# Residue replacements in a nanobody against a DUF1284 domain-containing protein

## Starting design and its seat on the target

The target was a DUF1284 domain-containing protein from a Nitrospirota bacterium. The binder was a nanobody of 120 residues, and both chains are numbered sequentially. Structures and outcomes alike were computed, not measured: each effect reported here rests on how a structure prediction model scored the interface.

Target sequence: MIKLRGHHLVCLHFFSGESFSEEFISNLRDIKKRANEGETINTGYQADDICKMCVYLKNKKCLYSENADIEIMNMDKTAMALLELKQNTNLKWQKISARLPSMFKDWYIKYCVECDWLNICRKNKEFLKLIAAF

Starting binder sequence: QVQLQESGGGLVQPGGSLRLSCAASGLTSSRYRMSWYRQAPGKERELVATTGSKGGYAQYADSVKGRFTISRDNAKNTVSLQMNSLKPEDTAVYYCNLESVEDNELVLYWGQGTQVTVSS

Here is the predicted structure of the unmutated complex.
Amino acid sequence: MIKLRGHHLVCLHFFSGESFSEEFISNLRDIKKRANEGETINTGYQADDICKMCVYLKNKKCLYSENADIEIMNMDKTAMALLELKQNTNLKWQKISARLPSMFKDWYIKYCVECDWLNICRKNKEFLKLIAAF
Amino acid sequence: QVQLQESGGGLVQPGGSLRLSCAASGLTSSRYRMSWYRQAPGKERELVATTGSKGGYAQYADSVKGRFTISRDNAKNTVSLQMNSLKPEDTAVYYCNLESVEDNELVLYWGQGTQVTVSS
């Protein structure tokens, strides 16, 4: 079972991990592979299986910036609301993927415009397809 | 109405440096992204550098990594591009781009462009 926090349910469809450590990228690729192969996803609002290999995780909080932990928790809540999911829900990755087209314009406007990693995601073909439909 | 004013272009020898600046005026939103694009003669406009609101990670075209540095001043709504170790292939018109969130919609603004010419 793969534990993923709210905003990772959206962003990991597109994010390659470029600019992060090789350990982070390797873990990200493993999780994506397992998700695509049908391993069950469990939803939440806390540091997850991706966060475990992130250099910014300290004491279960994200330290990317001064207010990062609060901001990503709010992102998680918004992702869950837009995806119509509750915490501690078990589902397949493909079911999450199928919900993206109906919510992605709202997500992009709210978070992607200002995101430090936007151009990493813009290299992804599915990301480009979603924003072209705007 | 939003206006973008680029400055800092010019003629420089190979190996030289230039610093481009773009100031945004008339913004009604604090939620925006500023980027630099360039277009060489006969080529498509390409992204050169972009940065998010935190300024922690900047993204660059592969051809300029290590030579160009983008920086953003949120207080002045200004983005700058420090261009070092310039090469003839950097010759292009450089455009400032603003992607702004206005009334929950995306609005794109482009500057007029500033010419950078790298030639001996």

In the modelled complex, the binder sat over a helical stretch of the target from Lys105 to Glu114, the loop after it (Cys115 to Trp117), and nearby residues including Tyr64, Ser65, Glu71 and Asn119. From CDR1, binder Arg31 formed a salt bridge with target Glu114 and lay against Lys110, while binder Arg33 hydrogen-bonded through its side chain to the backbone of Val113 and Cys115. In CDR2, binder Lys54 paired with target Glu71, and Tyr57 rested among Ser19, Tyr56, Tyr64, Asp116 and Trp117. In CDR3, binder Glu99 bridged to target Arg122 and hydrogen-bonded to Tyr108, with Val101 and Leu106 covering greasier surface around Ile109.

Each trial below was compared with the template, meaning the best design up to that point.

## CDR2 centre and the CDR1 arginine

Trial 1 tested T50Y, a replacement in CDR2. Predicted binding after T50Y was weaker, and the template stayed as it was. Binder Thr50 had packed on target Asn119. With tyrosine there, the model did not settle on a reliable placement, so no new contacts could be read. Tyrosine is much larger than threonine, and a likely reason is that the space beside Asn119 did not accommodate it.

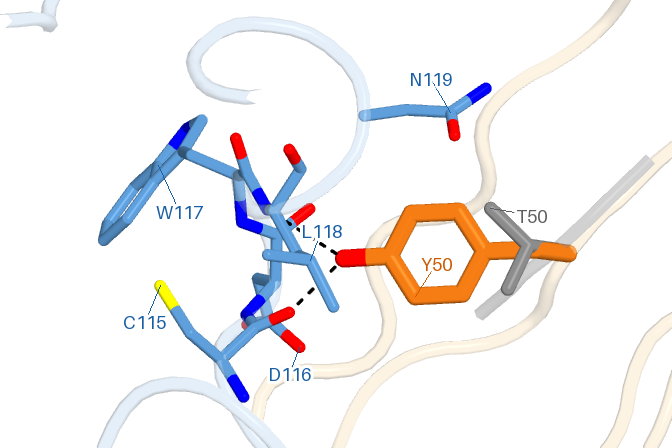
T50Y in close-up, with the old side chain in gray, the new one in orange and target residues, including Asn119 and Trp117, in blue. Dashes in these pictures mark polar contacts in a single prediction; the text follows the consensus of the predictions, so the two can differ.

Trial 2 tested R33W in CDR1. For the binder in complex with the target, R33W was predicted to be a strongly affinity-reducing change, and it was not adopted. Binder Arg33 had used its side chain to hydrogen-bond to the backbone of target Val113 and Cys115, and had packed on Val113 and Leu118. The model gave no dependable pose for the tryptophan variant. Tryptophan is bulky and uncharged, so it probably could not stand in for arginine's several polar contacts.

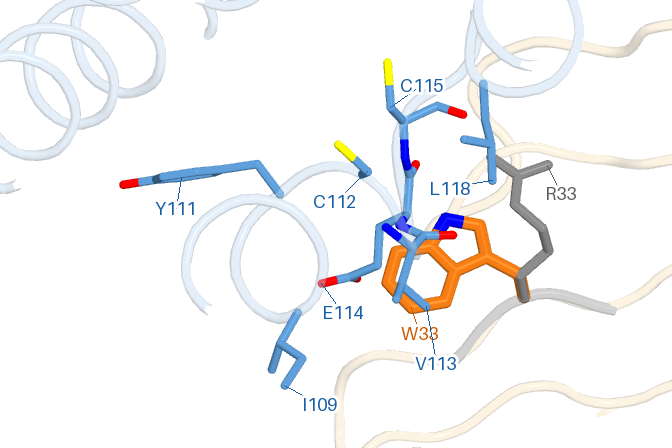
R33W laid onto the earlier design's pose, with target residues including Val113, Cys115 and Leu118.

Trial 3 tested K54L in CDR2. The variant was predicted to behave as a compromised binder, and the template again stood unchanged. Binder Lys54 had formed a salt bridge with target Glu71. Leucine carries no charge and cannot hydrogen-bond through its side chain, so the loss of that pairing is the probable cause, although the variant's own pose was too uncertain to confirm it.

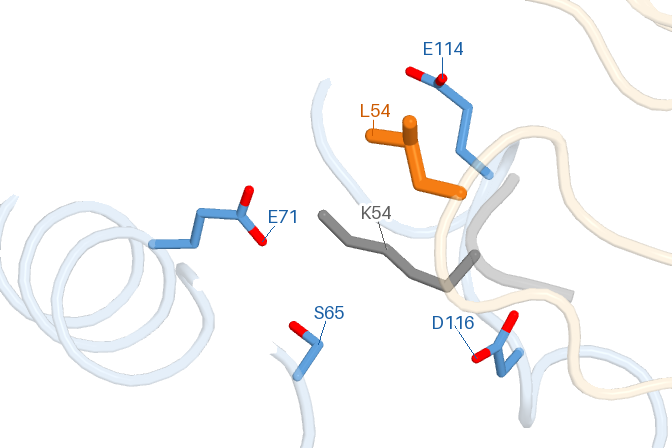
K54L in close-up, with target residues including Glu71 and Asp116.

## The CDR2 turn

Trial 4 tested S53K, one position before Lys54. Per the model, binding after S53K moved upward relative to the template, and the replacement was carried forward. Binder Ser53 had packed on target Glu114 and shared a backbone-to-backbone hydrogen bond with it. Lys53 kept both contacts and added a salt bridge to Glu114. The gain plausibly came from placing a positive charge beside an acidic residue. Nearby contacts shifted too: the backbone of binder Gly55 now hydrogen-bonded to target Asp116, while binder Leu47 no longer packed on Asn119.

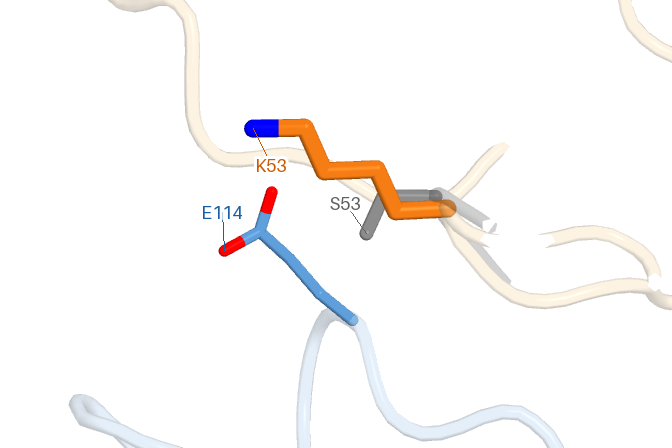
S53K in close-up, with target residue Glu114.

Trial 5 tested G55Y on the template now carrying S53K. Binding of the G55Y variant was expected to be weaker than the template's, and the replacement was dropped. Tyr55 did make contacts of its own, packing on target Tyr64, Ser65 and Asp116 and hydrogen-bonding to Ser65. However, the backbone hydrogen bonds from binder Gly52 and Gly55 to Asp116 disappeared, as did the one between Lys53 and Glu114. Fitting a large side chain at a glycine position may have cost more in backbone contacts than the new ones returned.

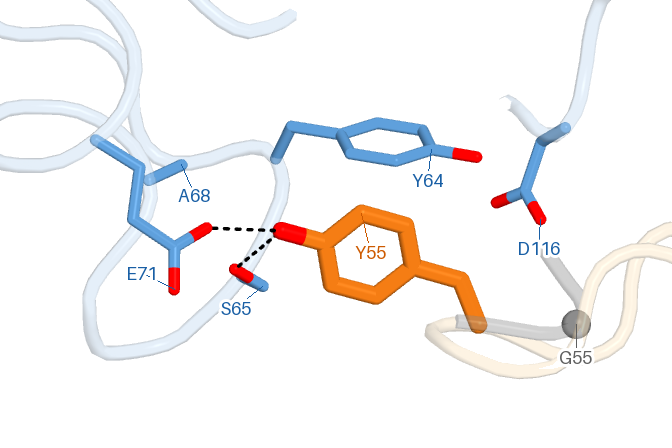
G55Y in close-up, with target residues including Tyr64, Ser65 and Asp116.

Trial 6 tested G55F at the same position. Predicted binding after G55F was weaker, so the template did not change. Phe55 found no steady partner on the target, and the backbone hydrogen bonds to Asp116 from binder positions 52, 55 and 56 were all lost. As with tyrosine, the likely problem was bulk where the loop had none, and this time no side-chain contact offset it.

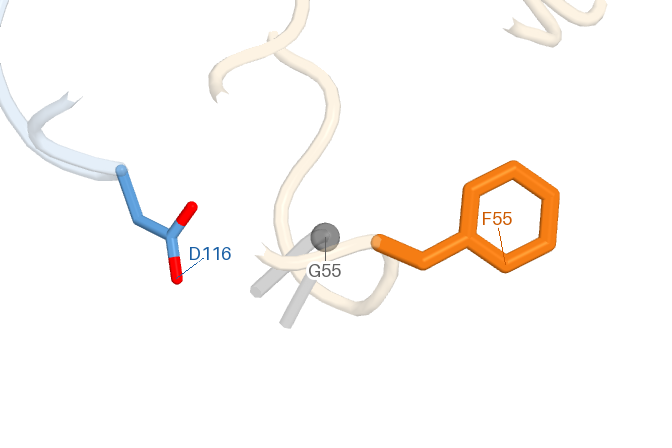
G55F in close-up, with target residue Asp116.

Trial 7 tested K54Y, returning to the neighbouring lysine. For the binder in complex with the target, K54Y was predicted to be an affinity-neutral change, and the template kept its lysine. Binder Lys54 had packed on target Tyr64 and Ser65, bridged to Glu71 and made a backbone hydrogen bond to Asp116. Tyr54 preserved the packing and the backbone bond, and replaced the salt bridge with a hydrogen bond to Glu71. Unlike leucine, tyrosine has a polar group that could still engage Glu71, which probably explains the even result.

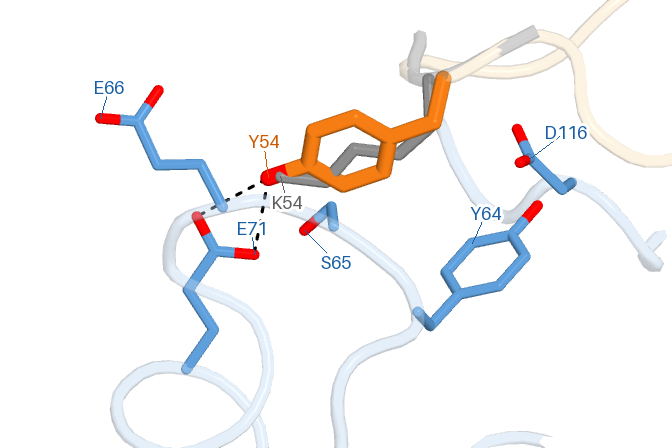
K54Y in close-up, with target residues including Tyr64, Ser65 and Glu71.

## CDR1 tip and CDR3 acid

Trial 8 tested R31G in CDR1. The variant was predicted to behave as an improved binder, and R31G joined S53K in the template. The contacts alone would not have suggested this. Binder Arg31 had formed a salt bridge with target Glu114, hydrogen-bonded through its side chain to the backbone of Ile109 and Lys110, and packed on Lys110. Gly31 only grazed Val113 and Glu114. Binder Lys53 also lost its salt bridge to Glu114, though binder Arg72 gained one. One possible reason is that removing Arg31 relieved repulsion with the like-charged Lys110.

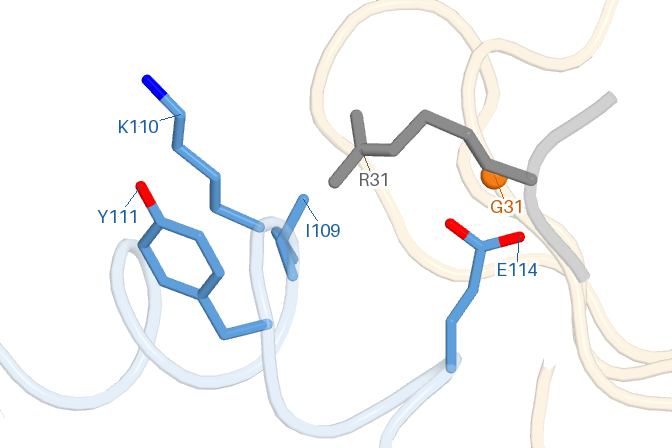
R31G in close-up, with target residues including Ile109, Lys110 and Glu114.

Trial 9 tested E99D in CDR3. Per the model, binding after E99D moved sharply downward relative to the template, and glutamate was kept. Binder Glu99 had hydrogen-bonded to and packed on target Tyr108 while forming a salt bridge with Arg122. Aspartate has the same charge on a shorter side chain, so it may not have reached both partners. The model offered no trustworthy pose to show what happened instead.

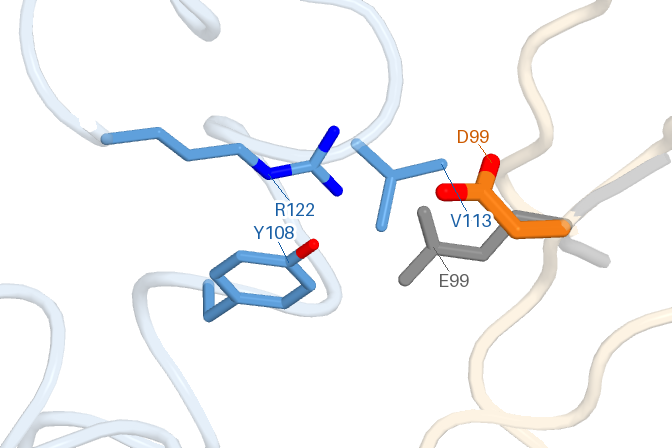
E99D laid onto the earlier design's pose, with target residues including Tyr108 and Arg122.

## CDR2 and the edge of CDR3

Trial 10 tested K54T. Binding of the K54T variant was expected to be weaker than the template's, and Lys54 remained. Thr54 packed on target Tyr64 but made no contact with Glu71, and binder Glu99 no longer packed on Tyr108. Threonine is polar but short, so it probably could not span the distance to Glu71 that lysine and tyrosine had covered.

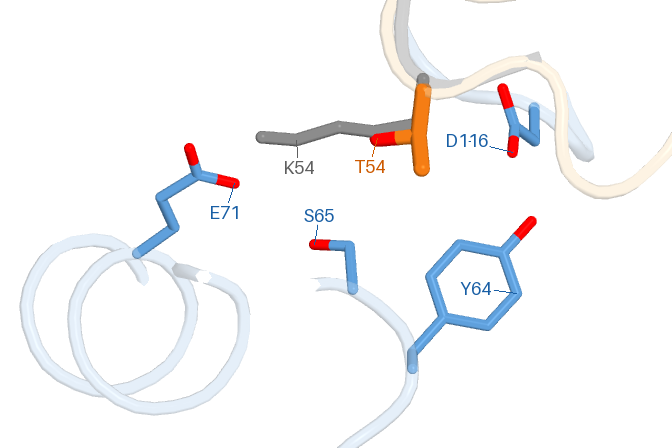
K54T in close-up, with target residues including Tyr64 and Glu71.

Trial 11 tested T50I. Predicted binding after T50I was much weaker, and Thr50 was retained. The residue had packed on target Asn119, and the model again found no convincing placement for its replacement. Isoleucine, like tyrosine, is bulkier than threonine, which may be the shared difficulty. Size alone does not explain why the smaller of the two fared worse.

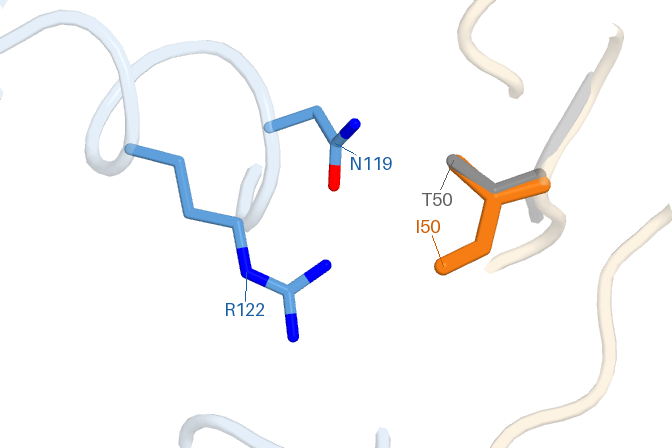
T50I laid onto the earlier design's pose, with target residues Asn119 and Arg122.

Trial 12 tested N104L in CDR3. For the binder in complex with the target, N104L was predicted to be an affinity-neutral change, and the template was not altered. Binder Asn104 had made only marginal contact with target Asp106 and Ile109, and Leu104 made equally marginal contact with Lys105 and Ile109. The position probably lay too far out for side-chain polarity to matter much.

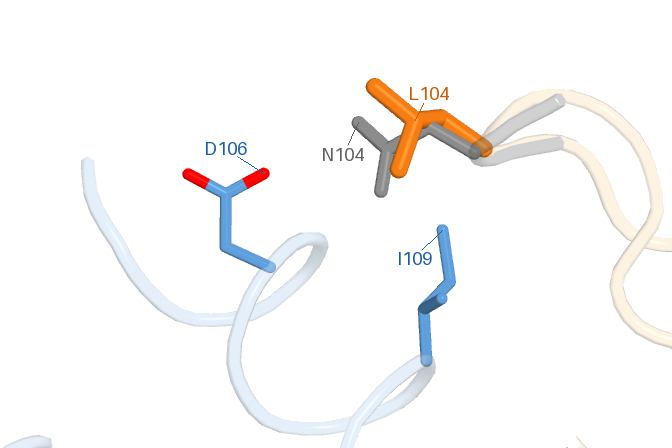
N104L in close-up, with target residues Asp106 and Ile109.

## CDR2 and CDR1 beside the 113–117 segment

Trial 13 tested G56I in CDR2. The variant was predicted to behave as an improved binder, and G56I was added to S53K and R31G in the template. Binder Gly56 had offered only a backbone hydrogen bond to target Asp116. Ile56 kept that bond and also packed on Tyr64 and Ser65. The added hydrophobic surface against the aromatic Tyr64 is a reasonable explanation, and it outweighed the loss of a backbone hydrogen bond from binder Tyr57 to Tyr64.

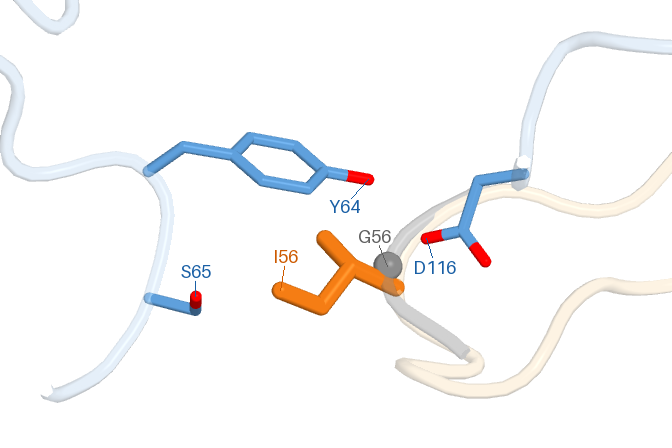
G56I in close-up, with target residues Tyr64, Ser65 and Asp116.

Trial 14 tested R33Q. Per the model, binding after R33Q moved downward relative to the template, so Arg33 stayed. Gln33 kept the side-chain hydrogen bonds to the backbone of target Val113 and Cys115 and the packing on Val113 and Leu118. Its local contacts therefore do not account for the decline. Both replacements tried here removed arginine's positive charge, which may be what counted. Binder Gln59 also lost hydrogen bonds to the backbone of Asp116 and Asn119.

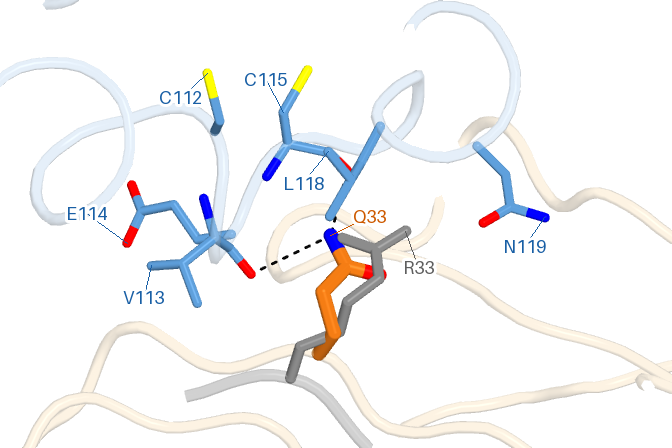
R33Q in close-up, with target residues including Val113, Cys115 and Leu118.

Trial 15 tested Y32D in CDR1. Binding of the Y32D variant was expected to be much weaker than the template's, and Tyr32 was kept. This tyrosine had touched target Val113 and Glu114 only lightly, so lost contact is a poor explanation. Aspartate would have put a negative charge near the acidic Glu114, and repulsion is a plausible cause. The variant's pose was not reliable enough to check.

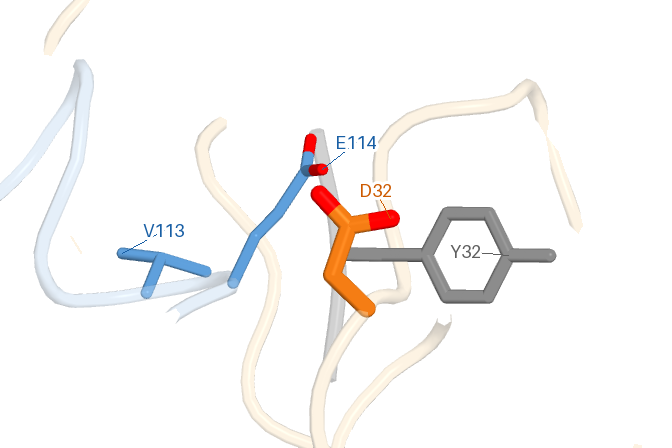
Y32D in close-up, with target residues Val113 and Glu114.

Trial 16 tested Y57T in CDR2. Predicted binding after Y57T was stronger, and the replacement entered the template. Binder Tyr57 had packed on target Ser19 and Trp117 and made a backbone hydrogen bond to Asp116. Thr57 gave up Ser19 but kept the other two contacts, and it added hydrogen bonds to Tyr64. Binder Lys54 also gained a hydrogen bond to Ser65. The smaller, still polar side chain may have let the loop sit closer to Tyr64.

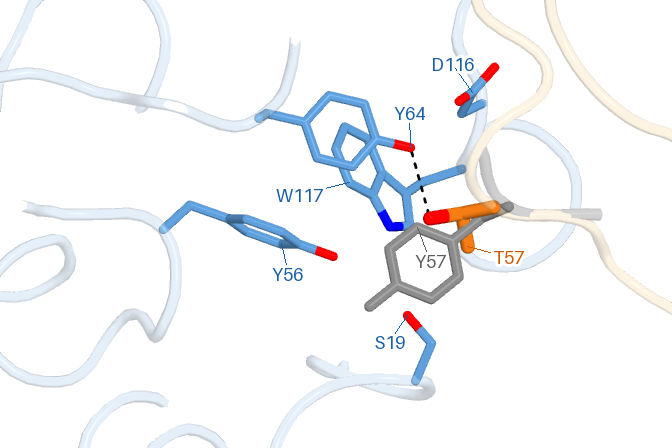
Y57T in close-up, with target residues including Tyr64, Asp116 and Trp117.

## Final design

The best design overall carried R31G + S53K + G56I + Y57T, and its predicted binding was far stronger than that of the starting design. The model was confident in its interface.

Final binder sequence: QVQLQESGGGLVQPGGSLRLSCAASGLTSSGYRMSWYRQAPGKERELVATTGKKGITAQYADSVKGRFTISRDNAKNTVSLQMNSLKPEDTAVYYCNLESVEDNELVLYWGQGTQVTVSS

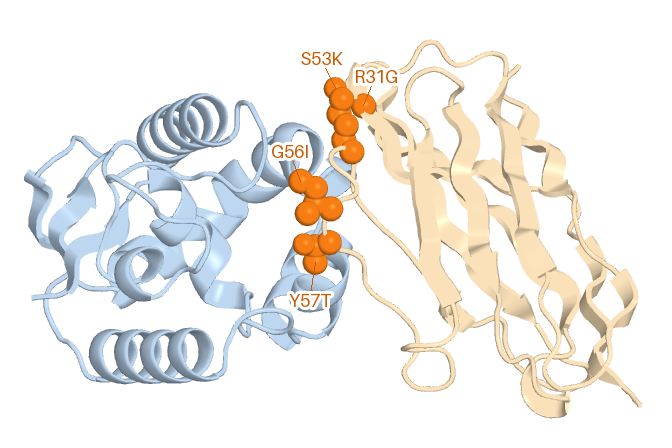
The whole final complex, with the target in pale blue, the binder in pale orange and the side chains that differ from the start as orange spheres.

## What this target wants from a binder

The predictions favored a CDR2 loop held close to target Asp116 by its own backbone. Position 55 was best left as glycine, since both aromatic replacements weakened predicted binding and cost backbone hydrogen bonds. Position 56, by contrast, accepted isoleucine, which packed on Tyr64 and Ser65. At position 57, threonine was preferred to tyrosine.

Charge and reach mattered around the loop. Position 54 called for a side chain long enough and polar enough to engage Glu71: lysine and tyrosine were predicted to be equivalent, while leucine and threonine fell short. Lysine at 53 suited the surface near Glu114, although its salt bridge there was absent from some later models. Position 50 favored threonine over the two bulkier residues tried.

In CDR1, position 33 favored arginine, even over a glutamine that kept the same local contacts. Position 31 did better as glycine than as arginine, for reasons the contacts leave uncertain. An acid at position 32 was best avoided. In CDR3, glutamate at 99 appeared to need its full length to serve Tyr108 and Arg122, whereas position 104 tolerated either asparagine or leucine. Val101 and Leu106 also lined the interface around Ile109, but neither was varied, so their importance remains untested.